# Fitting a nanobody to ribonuclease 3

A phenylalanine on a surface loop, next to a pair of arginines, marks this site on ribonuclease 3, a bacterial enzyme that cuts double-stranded RNA. All structures and binding effects described here come from computation, and none has been measured in a laboratory.

Target sequence: MTTAAGWIERTLKYRFRDDQRLEQALTHRSAGGRHNERLEFLGDAVLGMIIAEVLYRHVPEASEGYLTRLRANLVRKETLAEIGAEMRLGDWLKLGTGELKSGGFRRASTLANGVEALLGAIYLDAGLGACRSAVERMYGERLRSLPPDQELKDPKTRLQELLQGRGLDLPDYALESASGEAHKRHFQVSCSVGALGFRTEASGRSRRQAEQRAAEAMIGKLGDD

Starting nanobody: EVQLVESGGGLVQPGGSLTLSCAASGFTFGPNFMAWYRQAPGKKRELVAGILFSGYAAYADSVKGRFTISRDNAKNSVYLQMNSLRAEDTAVYYCAADEGDESSVNSADEYWGQGTLVTVSS

Structure prediction before any mutation:
Amino acid sequence: MTTAAGWIERTLKYRFRDDQRLEQALTHRSAGGRHNERLEFLGDAVLGMIIAEVLYRHVPEASEGYLTRLRANLVRKETLAEIGAEMRLGDWLKLGTGELKSGGFRRASTLANGVEALLGAIYLDAGLGACRSAVERMYGERLRSLPPDQELKDPKTRLQELLQGRGLDLPDYALESASGEAHKRHFQVSCSVGALGFRTEASGRSRRQAEQRAAEAMIGKLGDD
Amino acid sequence: EVQLVESGGGLVQPGGSLTLSCAASGFTFGPNFMAWYRQAPGKKRELVAGILFSGYAAYADSVKGRFTISRDNAKNSVYLQMNSLRAEDTAVYYCAADEGDESSVNSADEYWGQGTLVTVSS
């Protein structure tokens, strides 16, 4: 018979001293009771510290800026959701009926929060050393194959550097439309490079996001089509 | 190819019991989530009960305490024990399953059976 404790032992090589901590970490607020939100809060801090420590040791010549961008990339919700999916965390969650029906067991935010909650639970159960071991197993190759800094910089910055390197004026961003309900807004922006006559458009949930996407599209246009 | 085959539907008197079964095959990774839905004439399809790989189950309020969902992970089968049946439980019952791979986030393949009719009538 497969249990949550057995799954954690196979996946992270960790055995909880108090199984109630594991149960709490796997309980979404929609299921009620002792849910995982406070464990998520604690786990967020634990993860950030461990990742910073790993980066400090592994890339000793890296600038503070590069270390900051690496840490942000490694602890962002998208990365945590991928880790949660790889672990099949969704198989073990406890969710309320509505959340279960809507696919909460595979939702990025739910998976990401569950990973942090697991770390918070391990921290309370056995301390920081156990958390370090768990993070190493969760992350695997992500910690061994770190992206170069230029891939971590935001697209608007990358485009600015590219154009300046070619002696061209900075790009021009314009808002083309904004629509939708207040908390589900849709923005469409353009990015223009006048000297070359190039123009891209992109959309996003904020003006900034749309601008970043338009800049990324322009970088693609400038890449020797 | 994934196939879901329901069985066990039929005619039953109010207060009676019935067990639905769903035999499933063809999964690559095994379904994360299996469920029973139902659709009465003129109504939208609604979730009756769902169950995760772990055995964790949740139920619609209208069937809580009367219906029990279970699954056999070795067979990829799901069952619905229906007790204390009422006329309003009359519907076509569908077996459903969601399967994602190890890298799937926010998405999965959804599979449905053909349905089995349950009629609760005097």

At the start, the binder's Phe33 and Leu52 lie against the target's Phe105 and Leu100. Its second binding loop, CDR2, follows the target from Asp91 to Thr97, while CDR3 reaches the target's Arg106 and the helix bearing Ala81. Each design makes substitutions in the incumbent, the best binder so far.

## The helix face and the Phe105 patch

What happens when binder valine 105 changes to proline and asparagine 106 to glycine?

Prediction: Predicted affinity rises, and this design becomes the incumbent. Valine touches the target's Ala81, Ala108 and Leu111, whereas proline lies along Ala81, Glu82 and Ala85. Glycine keeps the backbone hydrogen bond to target Arg106 but loses asparagine's bond to target Ala108. Binder Phe29 gains a backbone hydrogen bond, and binder Glu102 a salt bridge, to target Arg88. A rigid residue beside a flexible one may reshape the loop favorably.

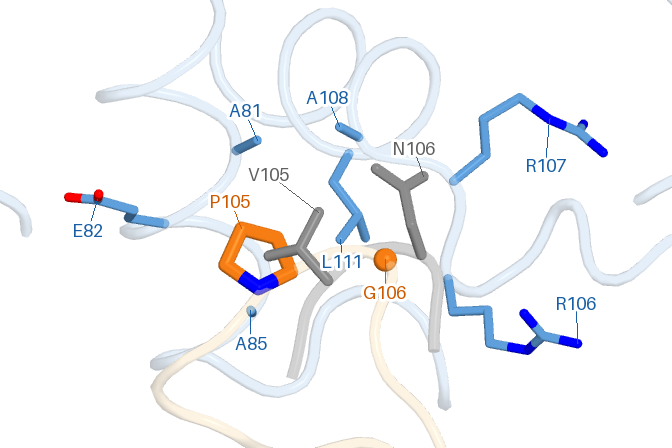
Valine 105 to proline and asparagine 106 to glycine near target Ala81, Glu82, Ala85 and Arg106, with old side chains gray, new ones orange and target residues blue. Each close-up shows one of several predicted models, with close polar atoms joined by dashes; the description keeps to bonds found in a majority of the models.

How does the binder fare with glycine 30 to serine and phenylalanine 33 to leucine?

Prediction: The incumbent stays, as predicted affinity falls. Position 30 still bonds to target Arg88, and leucine still meets target Leu100 and Phe105, though perhaps less fully than a ring does. Elsewhere, Phe29's bond is lost, along with some packing on target Arg88 and Ala85.

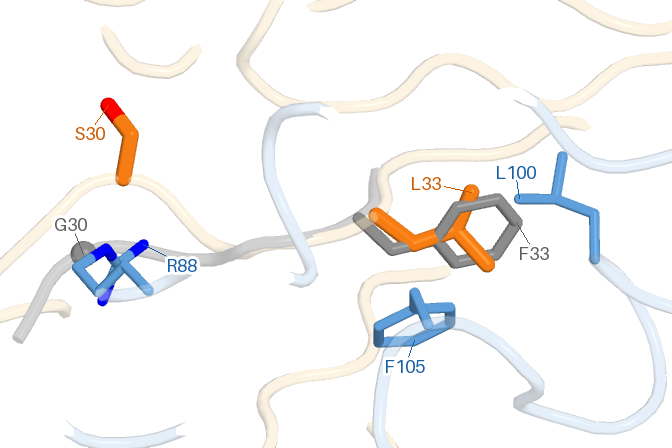
Glycine 30 to serine and phenylalanine 33 to leucine beside target Arg88, Leu100 and Phe105.

What follows from alanine 58 to tryptophan with proline 105 to asparagine?

Prediction: Predicted affinity falls sharply. In the incumbent, alanine rests on target Thr97 and proline on the Ala81 helix. The variant cannot be placed reliably, so crowding by tryptophan and a loosened loop are only possible explanations.

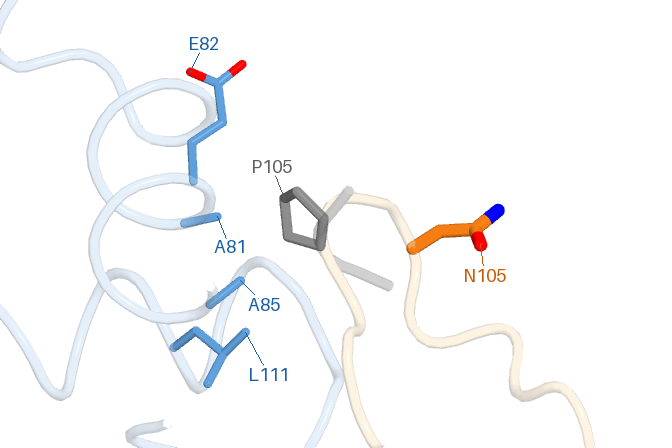
Proline 105 to asparagine, overlaid on the incumbent's pose, with target Ala81, Glu82, Ala85 and Leu111.

## Around target Arg88 and Asp91

What is the effect of serine 54 to tryptophan and glutamate 102 to asparagine?

Prediction: There is a large fall in predicted affinity, and no trustworthy model of the complex. The incumbent's serine bonds to the backbone of target Asp91 and touches Trp92, a close approach that may leave little room for tryptophan. Asparagine also lacks the charge for glutamate's salt bridge to target Arg88. Either substitution could be responsible.

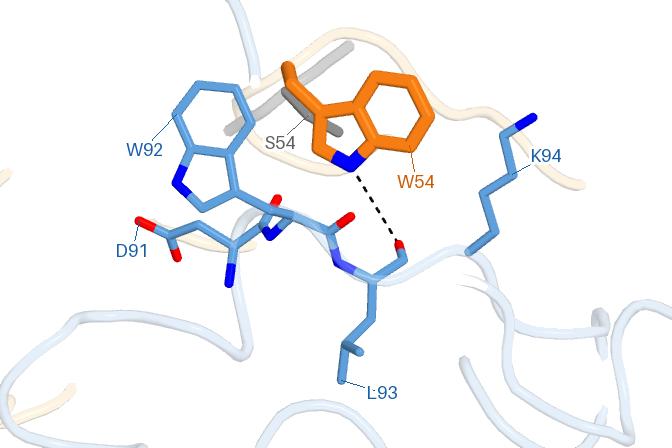
Serine 54 to tryptophan beside target Asp91, Trp92, Leu93 and Lys94.

How does asparagine 32 to serine, paired with glutamate 102 to leucine, compare?

Prediction: Modelled affinity rises, and both substitutions carry forward. Serine preserves the hydrogen bond to target Asp91 and the contact with Phe105. Leucine gives up a backbone bond to target Glu86 and the Arg88 salt bridge, settling against Ala85. Nonpolar packing may outweigh exposed polar bonds, even with binder Glu110's salt bridge to target Arg106 also gone, but neither substitution is tested alone.

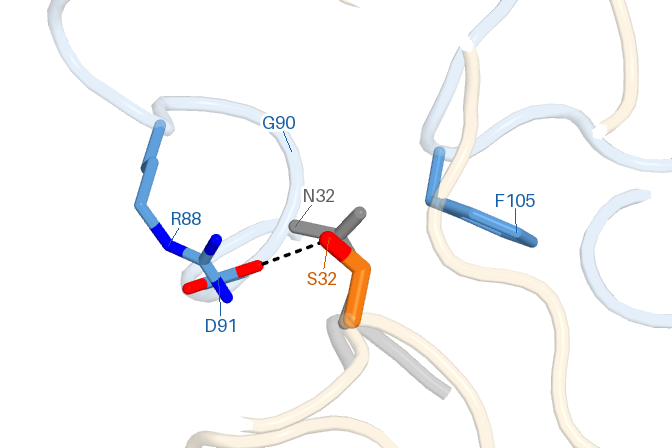
Asparagine 32 to serine among target Arg88, Gly90, Asp91 and Phe105.

Where do glycine 30 to serine and phenylalanine 53 to tyrosine lead?

Prediction: Predicted affinity holds about level, so the incumbent remains. Position 30 keeps its backbone bond to target Arg88, and tyrosine adds target Trp92 to the existing Asp91 contact. Shifts elsewhere, including the loss of binder Gly106's bond to target Arg106, may offset any benefit.

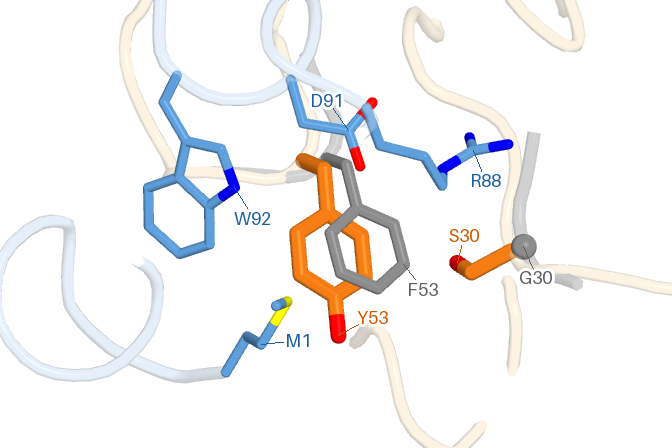
Glycine 30 to serine and phenylalanine 53 to tyrosine near target Arg88, Asp91 and Trp92.

## The target stretch from Lys94 to Leu100

What do phenylalanine 33 to valine and tyrosine 56 to valine do?

Prediction: Computed affinity falls steeply. The incumbent's Phe33 covers target Leu100 and Phe105, while its Tyr56 lies against target Lys94 and Leu95 and bonds to the latter's backbone. Short valines probably cannot replace these rings, though the variant yields no dependable structure to confirm this.

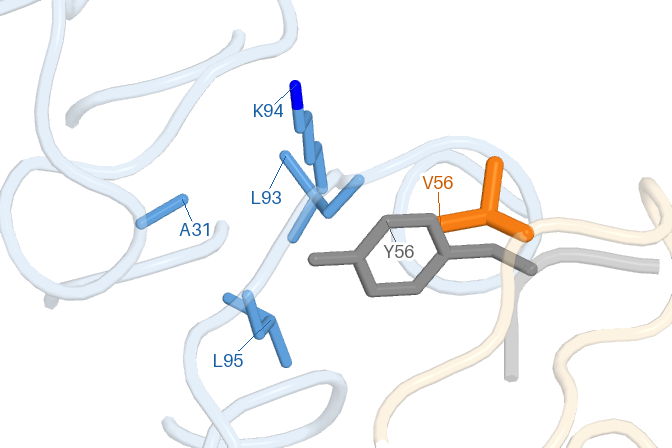
Tyrosine 56 to valine beside target Ala31, Leu93, Lys94 and Leu95.

What comes of binder alanine 58 to asparagine and alanine 108 to proline?

Prediction: Predicted affinity is essentially unchanged, and neither is kept. Asparagine retains alanine's contact with target Thr97, adds a hydrogen bond to it and reaches Leu100. Proline, like alanine, only grazes target Arg106. The new bond may merely repay the cost of stripping water from an amide.

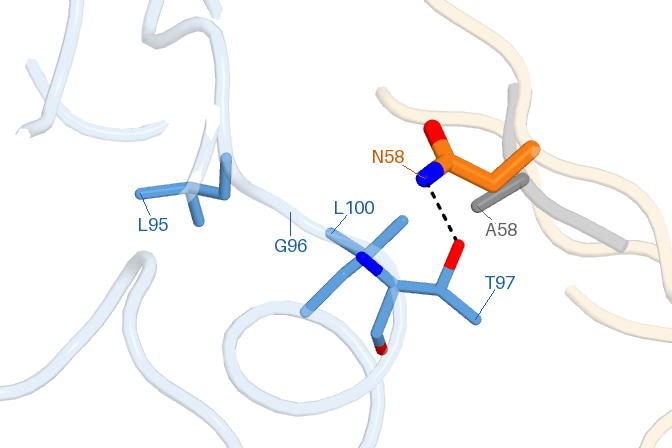
Alanine 58 to asparagine near target Leu95, Gly96, Thr97 and Leu100.

## Between target Asp91 and Arg106

How does the design respond to serine 32 to proline and aspartate 98 to glutamate?

Prediction: Its predicted affinity falls far below the incumbent's. Proline still touches target Phe105 but cannot donate serine's hydrogen bond to Asp91. Glutamate keeps the salt bridge to target Arg106 yet loses aspartate's packing against it. Either loss, or backbone strain from proline, could contribute.

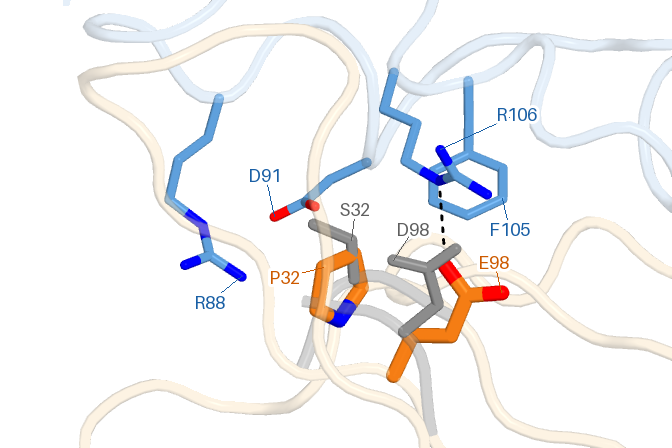
Serine 32 to proline and aspartate 98 to glutamate with target Arg88, Asp91, Phe105 and Arg106.

What about serine 54 to glycine with tyrosine 59 to threonine?

Prediction: Expected affinity stays much the same, and the incumbent stands. Glycine loses serine's contact with target Trp92 but preserves the backbone-to-backbone bond with Asp91, suggesting that the main chain matters most here. Position 59 hardly reaches target Thr97 with either side chain.

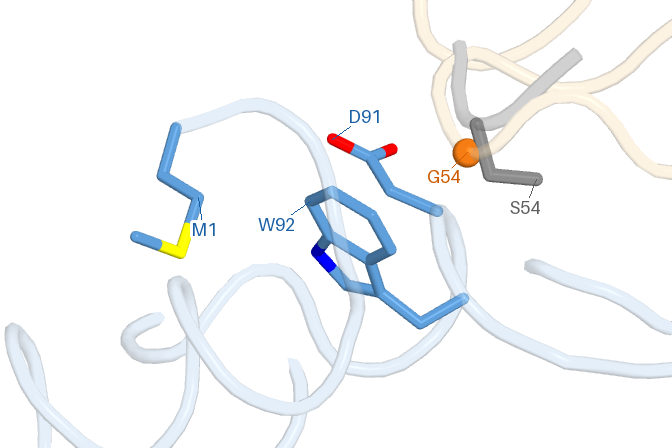
Serine 54 to glycine beside target Met1, Asp91 and Trp92.

What results from leucine 52 to valine and serine 107 to lysine?

Prediction: Predicted affinity falls heavily. The contacts do not explain it: position 52 still meets target Leu100 and Phe105, and position 107 still only brushes target Arg106. Valine might fill the patch less well, or lysine might be repelled by this positively charged region.

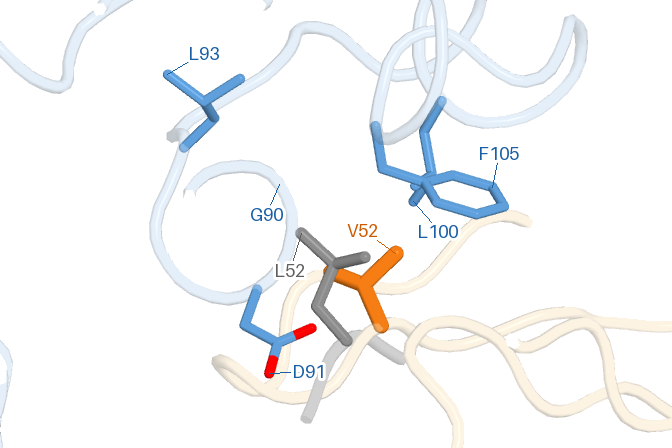
Leucine 52 to valine among target Asp91, Leu93, Leu100 and Phe105.

How do phenylalanine 33 to tyrosine and serine 107 to aspartate perform?

Prediction: A rise in predicted affinity makes this the incumbent. Tyrosine maintains the ring contacts with target Leu100 and Phe105. Where serine makes scant contact, aspartate forms a salt bridge to target Lys101 and a backbone bond to Arg106. Binder Ser104 also gains a bond to that arginine, and binder Leu102 replaces Pro105 against target Ala81. Charge complementarity is a plausible cause, although tyrosine may share the credit.

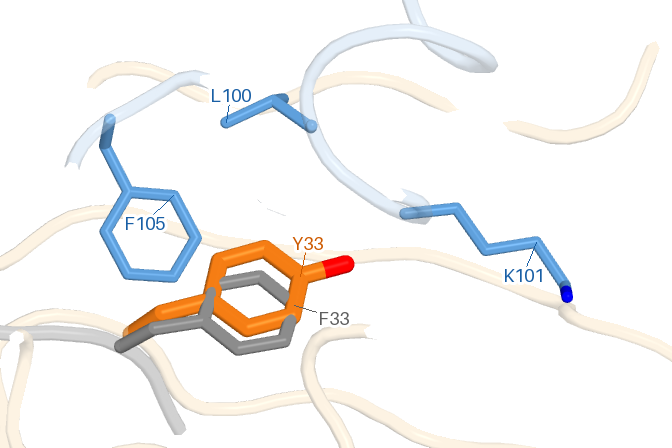
Phenylalanine 33 to tyrosine beside target Leu100, Lys101 and Phe105.

## The target's Ala85 and Arg88 edge

What happens with leucine 102 to glutamine and serine 104 to tyrosine?

Prediction: Modelled affinity falls by a wide margin. Leucine nestles among target Ala81, Glu82, Ala85 and Ala108, whereas glutamine only skims Ala85, Glu86 and Arg88. Tyrosine loses serine's backbone bond and packing with target Arg106 and finds no lasting partner. CDR3 appears to lose its hold at both places.

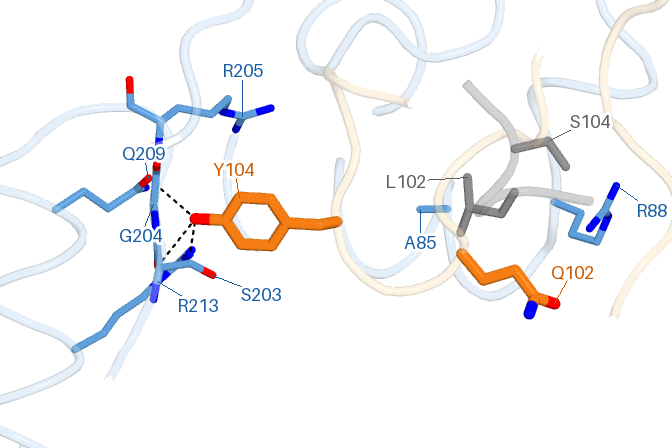
Leucine 102 to glutamine and serine 104 to tyrosine, with target residues including Ala85, Arg88 and Arg205.

What follows from phenylalanine 29 to arginine and phenylalanine 53 to tyrosine?

Prediction: Predicted affinity rises, and both are kept. Arginine lies against target Arg88, which Phe29 scarcely touches, despite their like charges. Tyrosine again adds target Trp92 to the Asp91 contact. Extra packing may help, but tyrosine brings no net gain in its earlier pairing, so the cause remains uncertain.

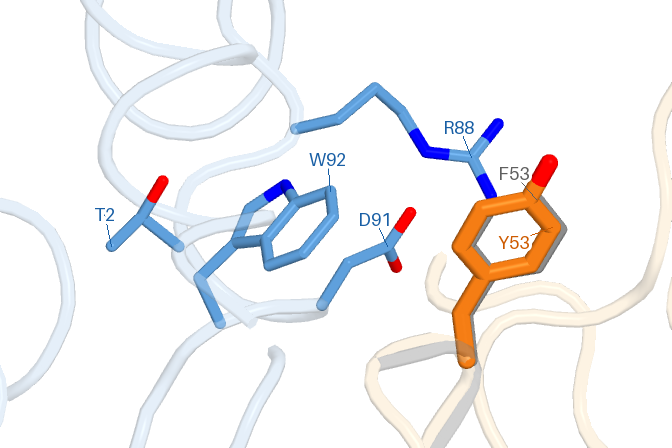
Phenylalanine 53 to tyrosine near target Thr2, Arg88, Asp91 and Trp92.

## The whole interface

This last design is the best overall, with predicted affinity far above the starting nanobody's. Its new residues are Arg29, Ser32, Tyr33, Tyr53, Leu102, Pro105, Gly106 and Asp107, and its interface is modelled with confidence.

Final nanobody: EVQLVESGGGLVQPGGSLTLSCAASGFTRGPSYMAWYRQAPGKKRELVAGILYSGYAAYADSVKGRFTISRDNAKNSVYLQMNSLRAEDTAVYYCAADEGDLSSPGDADEYWGQGTLVTVSS

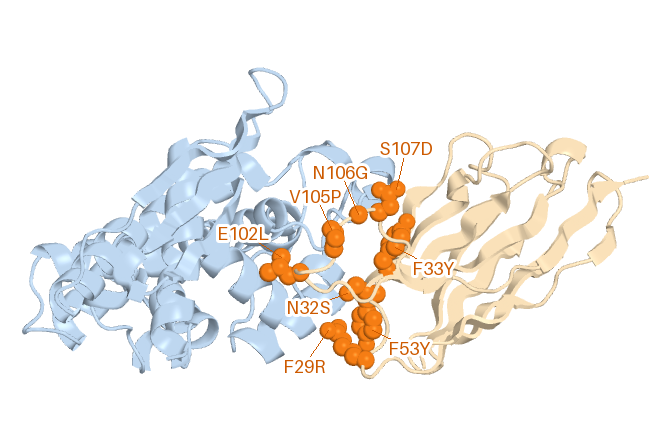
The final complex, with the target pale blue, the binder pale orange and side chains that differ from the start as orange spheres.

The predictions favor an aromatic ring at binder position 33 and leucine at 52 over the target's Leu100 and Phe105, with binder Tyr56 along target Lys94 and Leu95. Target Asp91 suits a small hydrogen-bond donor at binder position 32 and a small residue at 54. In CDR3, they favor nonpolar Leu102 against the alanine-rich helix face, the Pro105 and Gly106 pair, and aspartates at 98 and 107 facing target Arg106 and Lys101.

Because the substitutions come in pairs, the warnings are inferences. The predictions argue against shrinking binder positions 33, 52 or 56, adding bulky rings at 54, 58 or 104, and placing proline at 32, a polar amide at 102 or a positive charge at 107.